# A minibinder against a Burkholderiaceae receiver domain

## The starting interface

The starting design is an 84-residue minibinder that sits against a helical face and a neighboring loop of its target, a response regulator receiver domain-containing protein from Burkholderiaceae.

Target sequence: MAQTKQILLVDDQADAIDALAMLLELDGHGVRTAYSGADALAVVETFIPDVALIDVSMPDMSGMHLVQLLRSNPALANTRLIALTGYAGDADKKKAAEAGFDAHVTKPVSMDQLTRLVAEAGGDRPAT

Starting binder sequence: SNQRFVIKFLTKQGSIIAELTEEKILEAARRIDEDLYRVVEEMVEEMKGKEGVLKVEIDLDKKTFKVVVEVGGEIKEVRRRLKR

Here is the predicted structure of the unmutated complex.
């Protein structure tokens, strides 16, 4: 059976990220949203996600900066950090990995790919 | 089995696409907009006992929706504004 995950979504585009949260909630996951890097830092004080999806192109604090701060937090050592980007180039993948992301997803978001990445975070695969 | 239900959200920065069960696309429509829910409910009823595809497209920038059902080679389409 698919395991419920605790998911953090970080993106300043509230309508888009709220739509994504709704889709993940329909699959039974626990979801928290943050609309800035500062909001995300506040959320993780009381919520330790299994996986965080972070848009890299946020104003004020970029996702590249945020991931470095999250990676330095020992409470999040087992959290899978996934970059959401507008570009799929090898240079962008390298920059994301160097910043501390575990994986990279190019927009537009494929829910099939996202579902697989969420299922792989910190848990067993579903039994069928 | 041979019925497919797809939702797509269009944003300024890309799209989000999901294939859902009948129950989940009705629940998604209910959460988004009352008129959308009524349109989806009618089109799901039209699909009863038939093969087909129902596609919901939400344009989050323009605040509109489009619902298309394809059943037996026939296509029905509704476009409206989101009321929220």
């Amino acid at each position: 059976m698919a395991q419920t995950k605790q998911i953090l979504l970080v993106d300043d585009q509230a309508d888009a990220i709220d739509a994504l949260a709704m889709l993940l909630e329909l699959d039974g996951h626990g979801v928290r949203t943050a609309y800035s890097g500062a909001d995300a830092l506040a959320v993780v004080e009381t919520f330790i996600p299994d996986v965080a999806l972070i848009d890299v192109s946020m104003p004020d604090m970029s996702g590249m900066h945020l991931v470095q701060l999250l990676r330095s937090n020992p409470a999040l050592a087992n959290t899978r950090l996934i970059a959401l980007t507008g570009y799929a180039g090898d240079a962008d993948k390298k920059k994301a990995a160097e910043a501390g992301f575990d994986a990279h997803v190019t927009k537009p978001v494929s829910m099939d790919q996202l579902t697989r990445l969420v299922a792989e975070a910190g848990g067993d695969r579903p039994a069928t | 089995s041979n019925q497919r239900f797809v939702i797509k959200f269009l944003t300024k920065q890309g799209s989000i696409i999901a294939e859902l069960t009948e129950e989940k696309i009705l629940e998604a429509a209910r959460r988004i907009d009352e008129d959308l829910y009524r349109v989806v409910e009618e089109m799901v009823e039209e699909m009863k006992g038939k093969e087909g595809v129902l596609k919901v497209e939400i344009d989050l920038d323009k605040k509109t929706f489009k619902v298309v059902v394809e059943v037996g080679g026939e296509i029905k389409e509704v476009r409206r504004r989101l009321k929220r």

Binder F9, on strand 1, rests on target A19, M22 and L23. On strand 2, binder I16 and A18 extend this nonpolar contact to target A16, L20 and M111, while binder S15 forms a backbone hydrogen bond with target V109. Binder helix 1 covers target M22 and L26. Salt bridges join binder K24, R31 and K63 to target D27, E25 and D15, respectively.

All structures and binding effects described here come from a computational model, and none is measured. Each variant is built on and compared with the parent, the best design up to that point. Mutations always refer to the binder.

## The charged rim and hydrophobic center

Q13D+K24E is predicted to bind about as well as the parent and is not retained. In the binder loop, D13 trades contact with target Q13 for a salt bridge to target K107. On helix 1, E24 replaces the bridge to target D27 with a like-charge pairing, and binder A18 and L20 lose contact with target M111 and L23, respectively. The gain and losses may cancel.

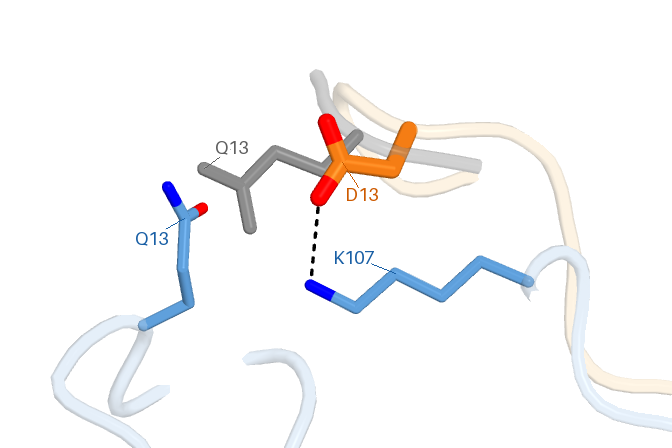
Q13D is shown near target Q13 and K107, with the old side chain gray, the new one orange and target residues blue. Only one of the repeated predictions is pictured each time, with dashes for its possible hydrogen bonds; a bond that most other predictions lack is treated as absent in the text.

F9L+K24E is expected to be a much weaker binder. The model cannot place it reliably, so its contacts are unknown. Because K24E is tolerated alongside Q13D, loss of the aromatic ring over target A19, M22 and L23 is a plausible cause, although uncompensated repulsion from target D27 could contribute.

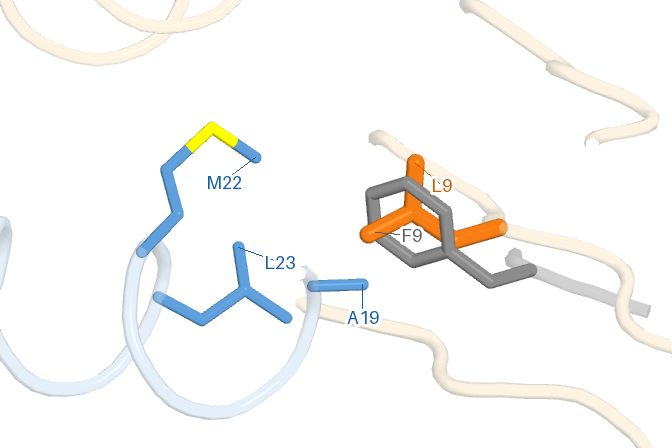
F9L is shown with target A19, M22 and L23.

K24L+E27F is far less likely to bind, by the model, and yields no dependable complex. In the parent, these helix 1 residues bridge to target D27 and touch target L26. Leucine cannot keep the bridge, and extra nonpolar surface apparently does not compensate.

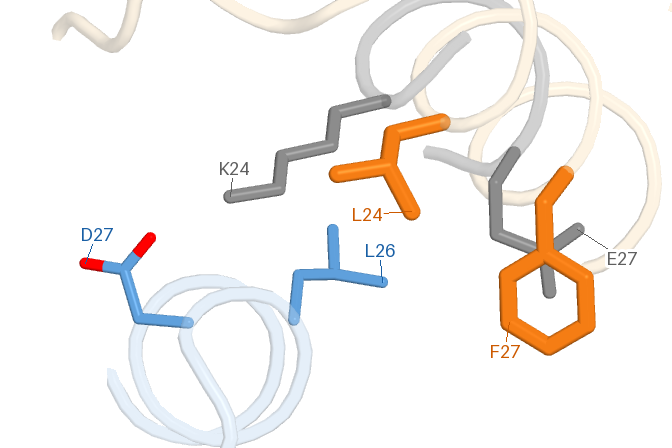
K24L+E27F is shown with target L26 and D27.

## Strand 2 and its neighbors

S15D+I17Y is expected to enhance affinity and becomes the parent. Binder I17 only grazes target V109 and M111, whereas Y17 forms backbone hydrogen bonds with both and lies against target V109 and S110. Binder position 15 keeps its backbone bond to target V109. Closer pairing of strand 2 with the target loop probably explains the gain, though neither mutation is tested alone.

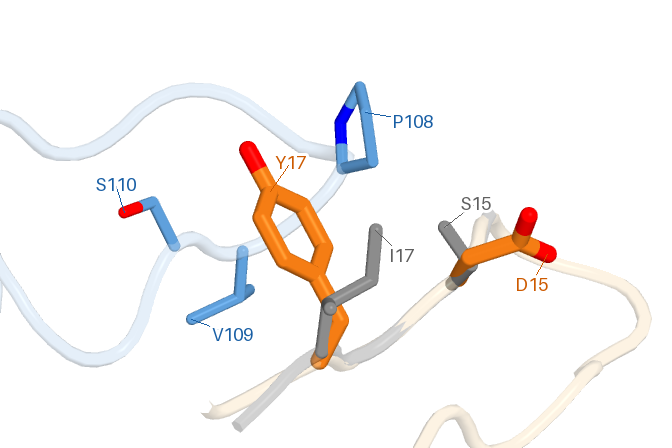
S15D+I17Y is shown beside target P108, V109 and S110.

Q13I+A28I is predicted to bind worse. Binder I13 keeps the parent's loop contacts with target Q13 and K107 and adds target A16. On helix 1, I28 meets target L23 and L26 where alanine meets target M22, and binder L20 also reaches target L26. The larger residue may shift the helix, so added contacts need not mean a better fit.

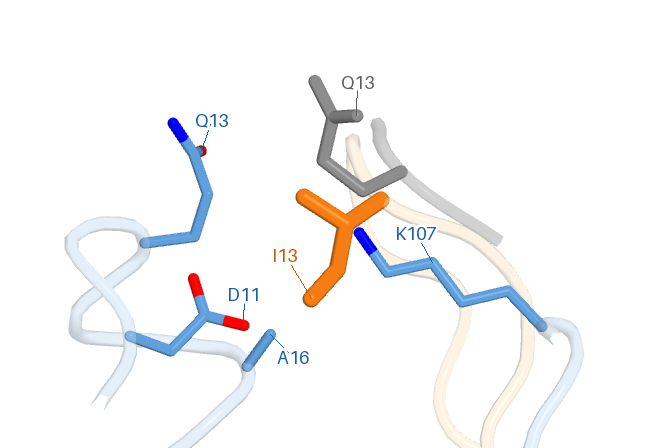
Q13I is shown among target D11, Q13, A16 and K107.

I16V+Y17F is expected to reduce affinity. The shorter binder V16 still touches target A16 and L20 but no longer reaches target V109. Binder F17 preserves both backbone bonds and adds target P108, while binder T11 gains target D15. Thinner packing at position 16 or loss of the tyrosine hydroxyl could be responsible.

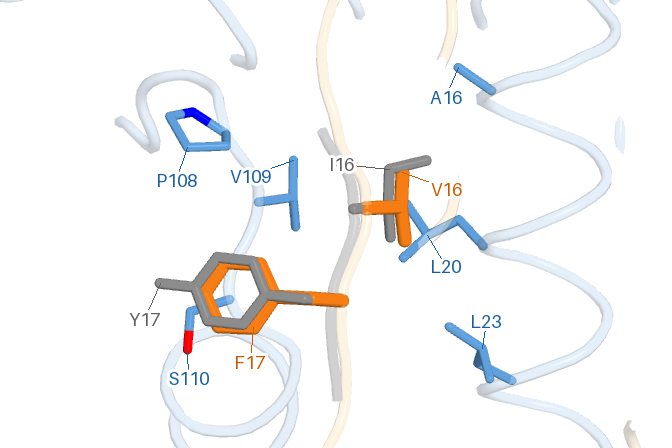
I16V+Y17F is shown with target A16, L20, L23, P108, V109 and S110.

## The patch around target L23

F9S+A18V is predicted to bind much worse, with no reliable bound arrangement. Small, polar serine is a poor substitute for a ring covering target A19, M22 and L23. Valine also adds a branch where binder A18 meets target L23 and M111, possibly crowding them.

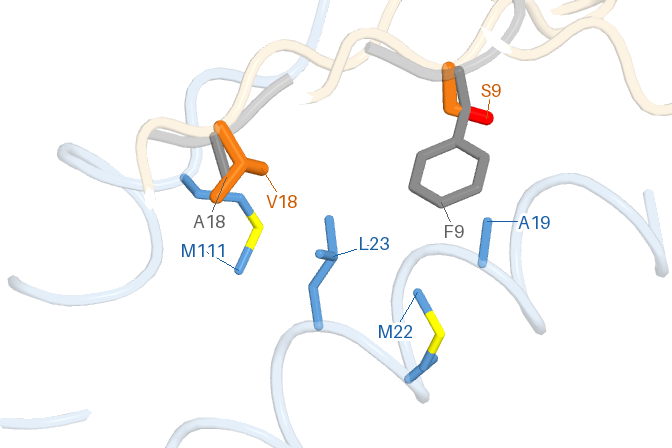
F9S+A18V is laid onto the earlier design's pose, with target A19, M22, L23 and M111.

F9I+A18L is likewise far less likely to bind, by the model, and its placement is uncertain. Both positions remain nonpolar, which suggests that this patch requires a particular shape as well as hydrophobicity. Moving bulk from strand 1 to strand 2 does not appear to preserve that shape.

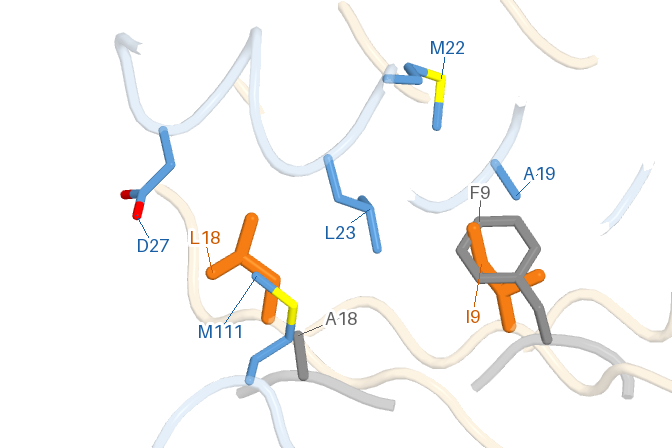
F9I+A18L is shown with target A19, M22, L23, D27 and M111.

## The acidic flanks of the target helix

K24E+K63L is expected to be a weaker binder. Binder E24 puts a negative charge beside target D27, and L63, on strand 4, gives up the bridge to target D15 without finding another stable contact. Losing charge pairs at both ends of the site is the likely cost.

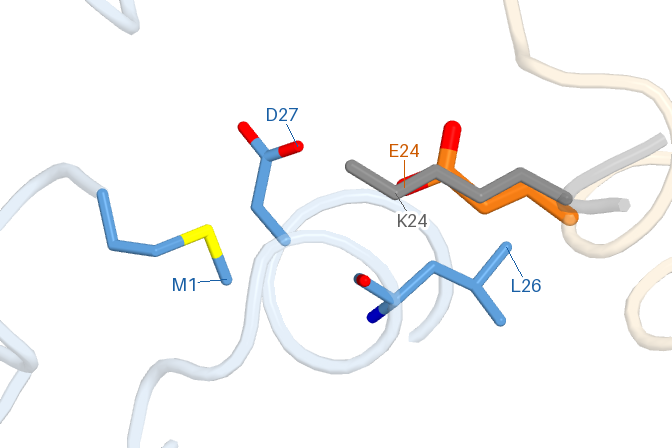
K24E is shown near target M1, L26 and D27.

K24W+L60R is expected to reduce affinity sharply. Binder W24 leans on target L26 instead of pairing with target D27. In the binder loop, R60 loses leucine's contact with target D15 and forms no lasting salt bridge despite its complementary charge. The new packing seems insufficient to replace either interaction.

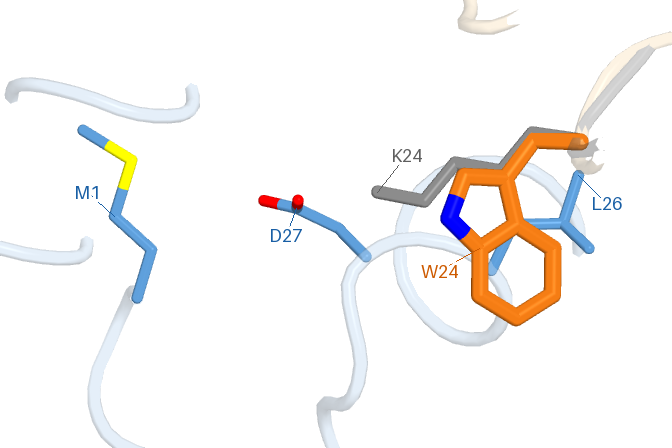
K24W is shown near target M1, L26 and D27.

## The strand edge and adjoining contacts

F9L+D15S is predicted to bind much worse. Binder L9 retains target A19 and L23 but misses M22, while the restored S15 keeps its backbone bond to target V109. The contacts point to the missing ring, consistent with the earlier F9 replacements, but an effect of the reversion is not excluded.

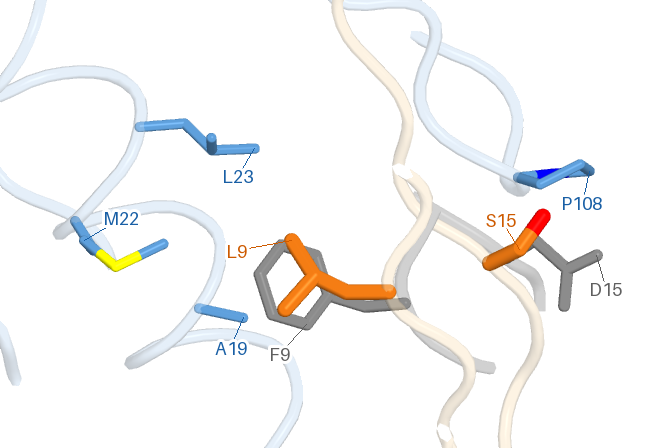
F9L+D15S is shown with target A19, M22, L23 and P108.

D15E+K63R is less likely to bind, by the model, although both charges are conserved. Binder E15 maintains the backbone bond to target V109, but R63 does not sustain the bridge to target D15. That pairing may depend on lysine's geometry as well as its charge.

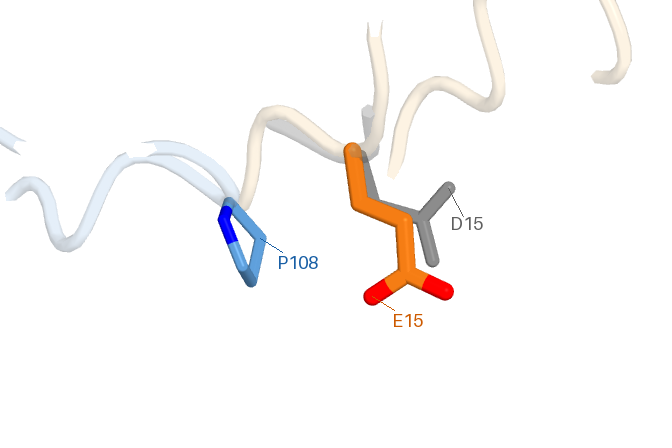
D15E is shown beside target P108.

With D15W+E27V, the design is expected to be a weaker binder. Binder V27 still touches target L26, but W15 loses the backbone bond and only brushes target P108 and V109. Binder I16 and Y17 also stop packing against target V109, suggesting that the bulky indole pushes strand 2 away from the loop.

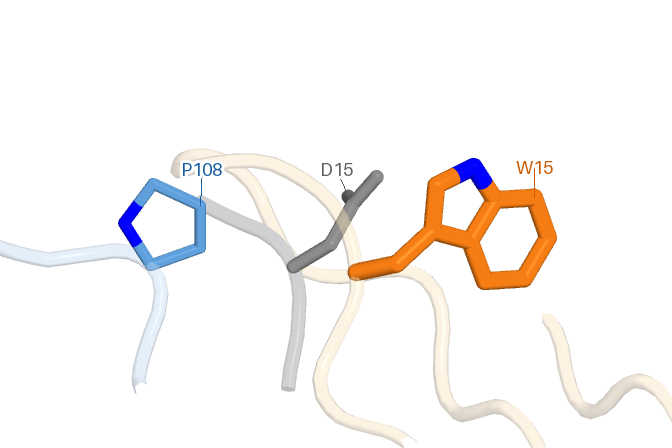
D15W is shown beside target P108.

## The binder loops and central patch

Q13R+A18I is predicted to bind far worse. Binder R13 gains salt bridges to target D11, D12 and D55 and a hydrogen bond to the target S57 backbone, but approaches the positive target K107. Binder I18 keeps target L23 and M111, and binder L60 gains target A16. Meanwhile, binder F9 loses target M22, and target V109 loses both its backbone bond to binder D15 and its contact with binder I16. Either larger side chain may displace the binder from its central contacts.

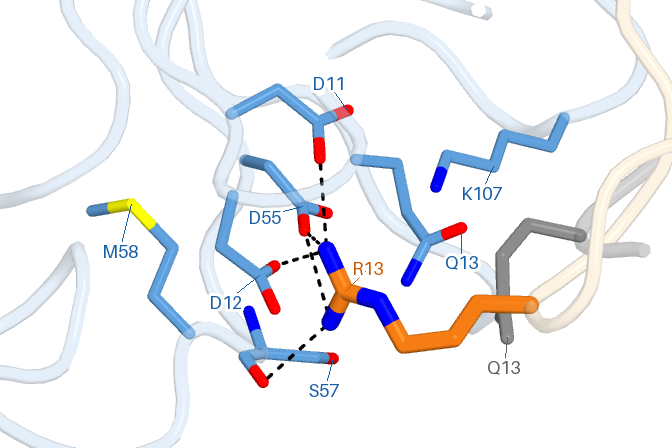
Q13R is shown among target D11, D12, Q13, D55, S57 and K107.

F9S+L60M is expected to reduce affinity greatly, and the model finds no convincing complex. Methionine keeps the loop position near target D15 nonpolar, so removing the ring from the central patch is the more probable cause.

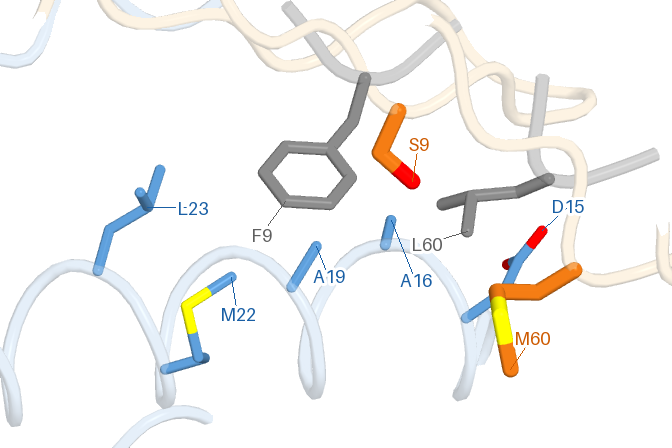
F9S+L60M is shown with target D15, A16, A19, M22 and L23.

## Strand 2 along the target loop

D15G+Y17L is predicted to bind better and becomes the parent. The backbone bonds to target V109 and M111 persist without the tyrosine's packing. Binder I16 exchanges target A16 for A19 and M111, and binder L60 gains target A16. Binder T11 loses target A16, and F9 loses target M22, so that contact alone is evidently dispensable. Smaller side chains may let the strand settle differently, though these mixed changes do not clearly explain the gain.

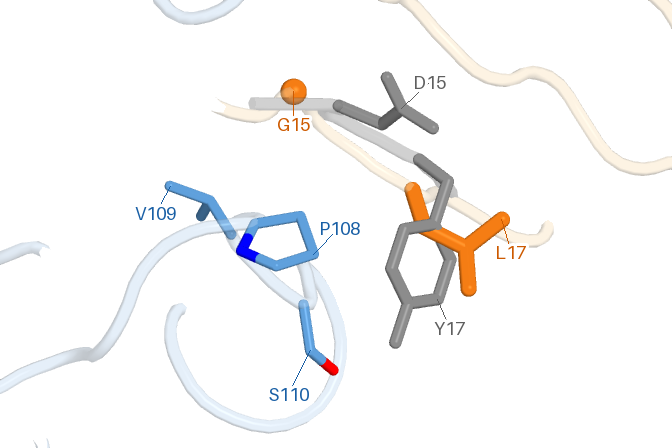
D15G+Y17L is shown beside target P108, V109 and S110.

I16S+K24R is less likely to bind, by the model. Binder S16 retains only target V109, giving up nonpolar contacts with target A19, L20 and M111. Binder R24 leaves target D27 to touch target L26 and hydrogen-bond to its backbone. The lost packing and salt bridge probably outweigh these additions and the return of binder F9 to target M22.

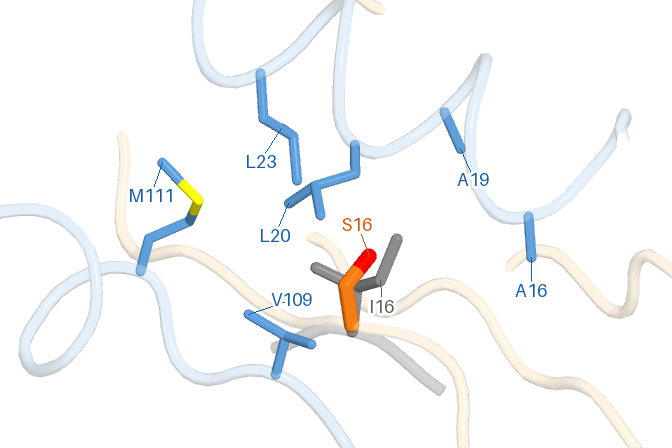
I16S is shown among target A16, A19, L20, L23, V109 and M111.

Q13N+L17V is expected to leave affinity about unchanged, and the parent stays. Binder N13 remains against target Q13 and adds a hydrogen bond to it, while V17 keeps both backbone bonds to the target loop. This fits a role for position 17 that depends mainly on its backbone.

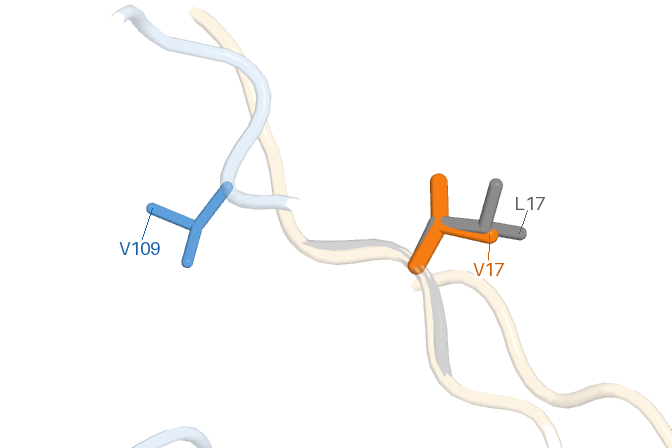
L17V is shown beside target V109.

## The complete interface

The best design carries S15G+I17L relative to the start, reached through S15D+I17Y and then D15G+Y17L. It is predicted to bind better than the starting design, and its interface is modelled with confidence.

Final binder sequence: SNQRFVIKFLTKQGGILAELTEEKILEAARRIDEDLYRVVEEMVEEMKGKEGVLKVEIDLDKKTFKVVVEVGGEIKEVRRRLKR

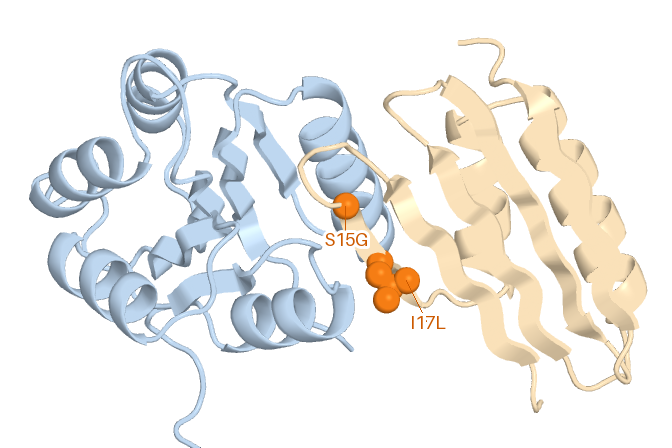
The final complex is shown with the target pale blue, the binder pale orange and side chains that differ from the start as orange spheres.

The predictions favor a binder that pairs strand 2 with the backbone of target V109 and M111 while covering the nonpolar helical face. Because every variant carries two mutations, preferences at single positions remain inferences. Glycine at binder position 15 with leucine or valine at 17 supports the pairing. The center favors phenylalanine at 9 over target A19 and L23, isoleucine at 16 between the target helix and loop, and small alanines at 18 and 28. At the rim, the predictions favor lysines at 24 and 63 opposite target D27 and D15. Binder E27, R31 and I32 complete the contact with target L26, E25 and M22, although the latter two binder positions are untested.

The changes to avoid are replacing binder F9, shrinking I16, enlarging A18 or A28, and placing a bulky ring at position 15. Even arginine does not reproduce the lysine bridges. Binder position 13 accepts aspartate or asparagine in the combinations tried, but the model does not favor extra peripheral contacts that come at the expense of central packing and backbone pairing.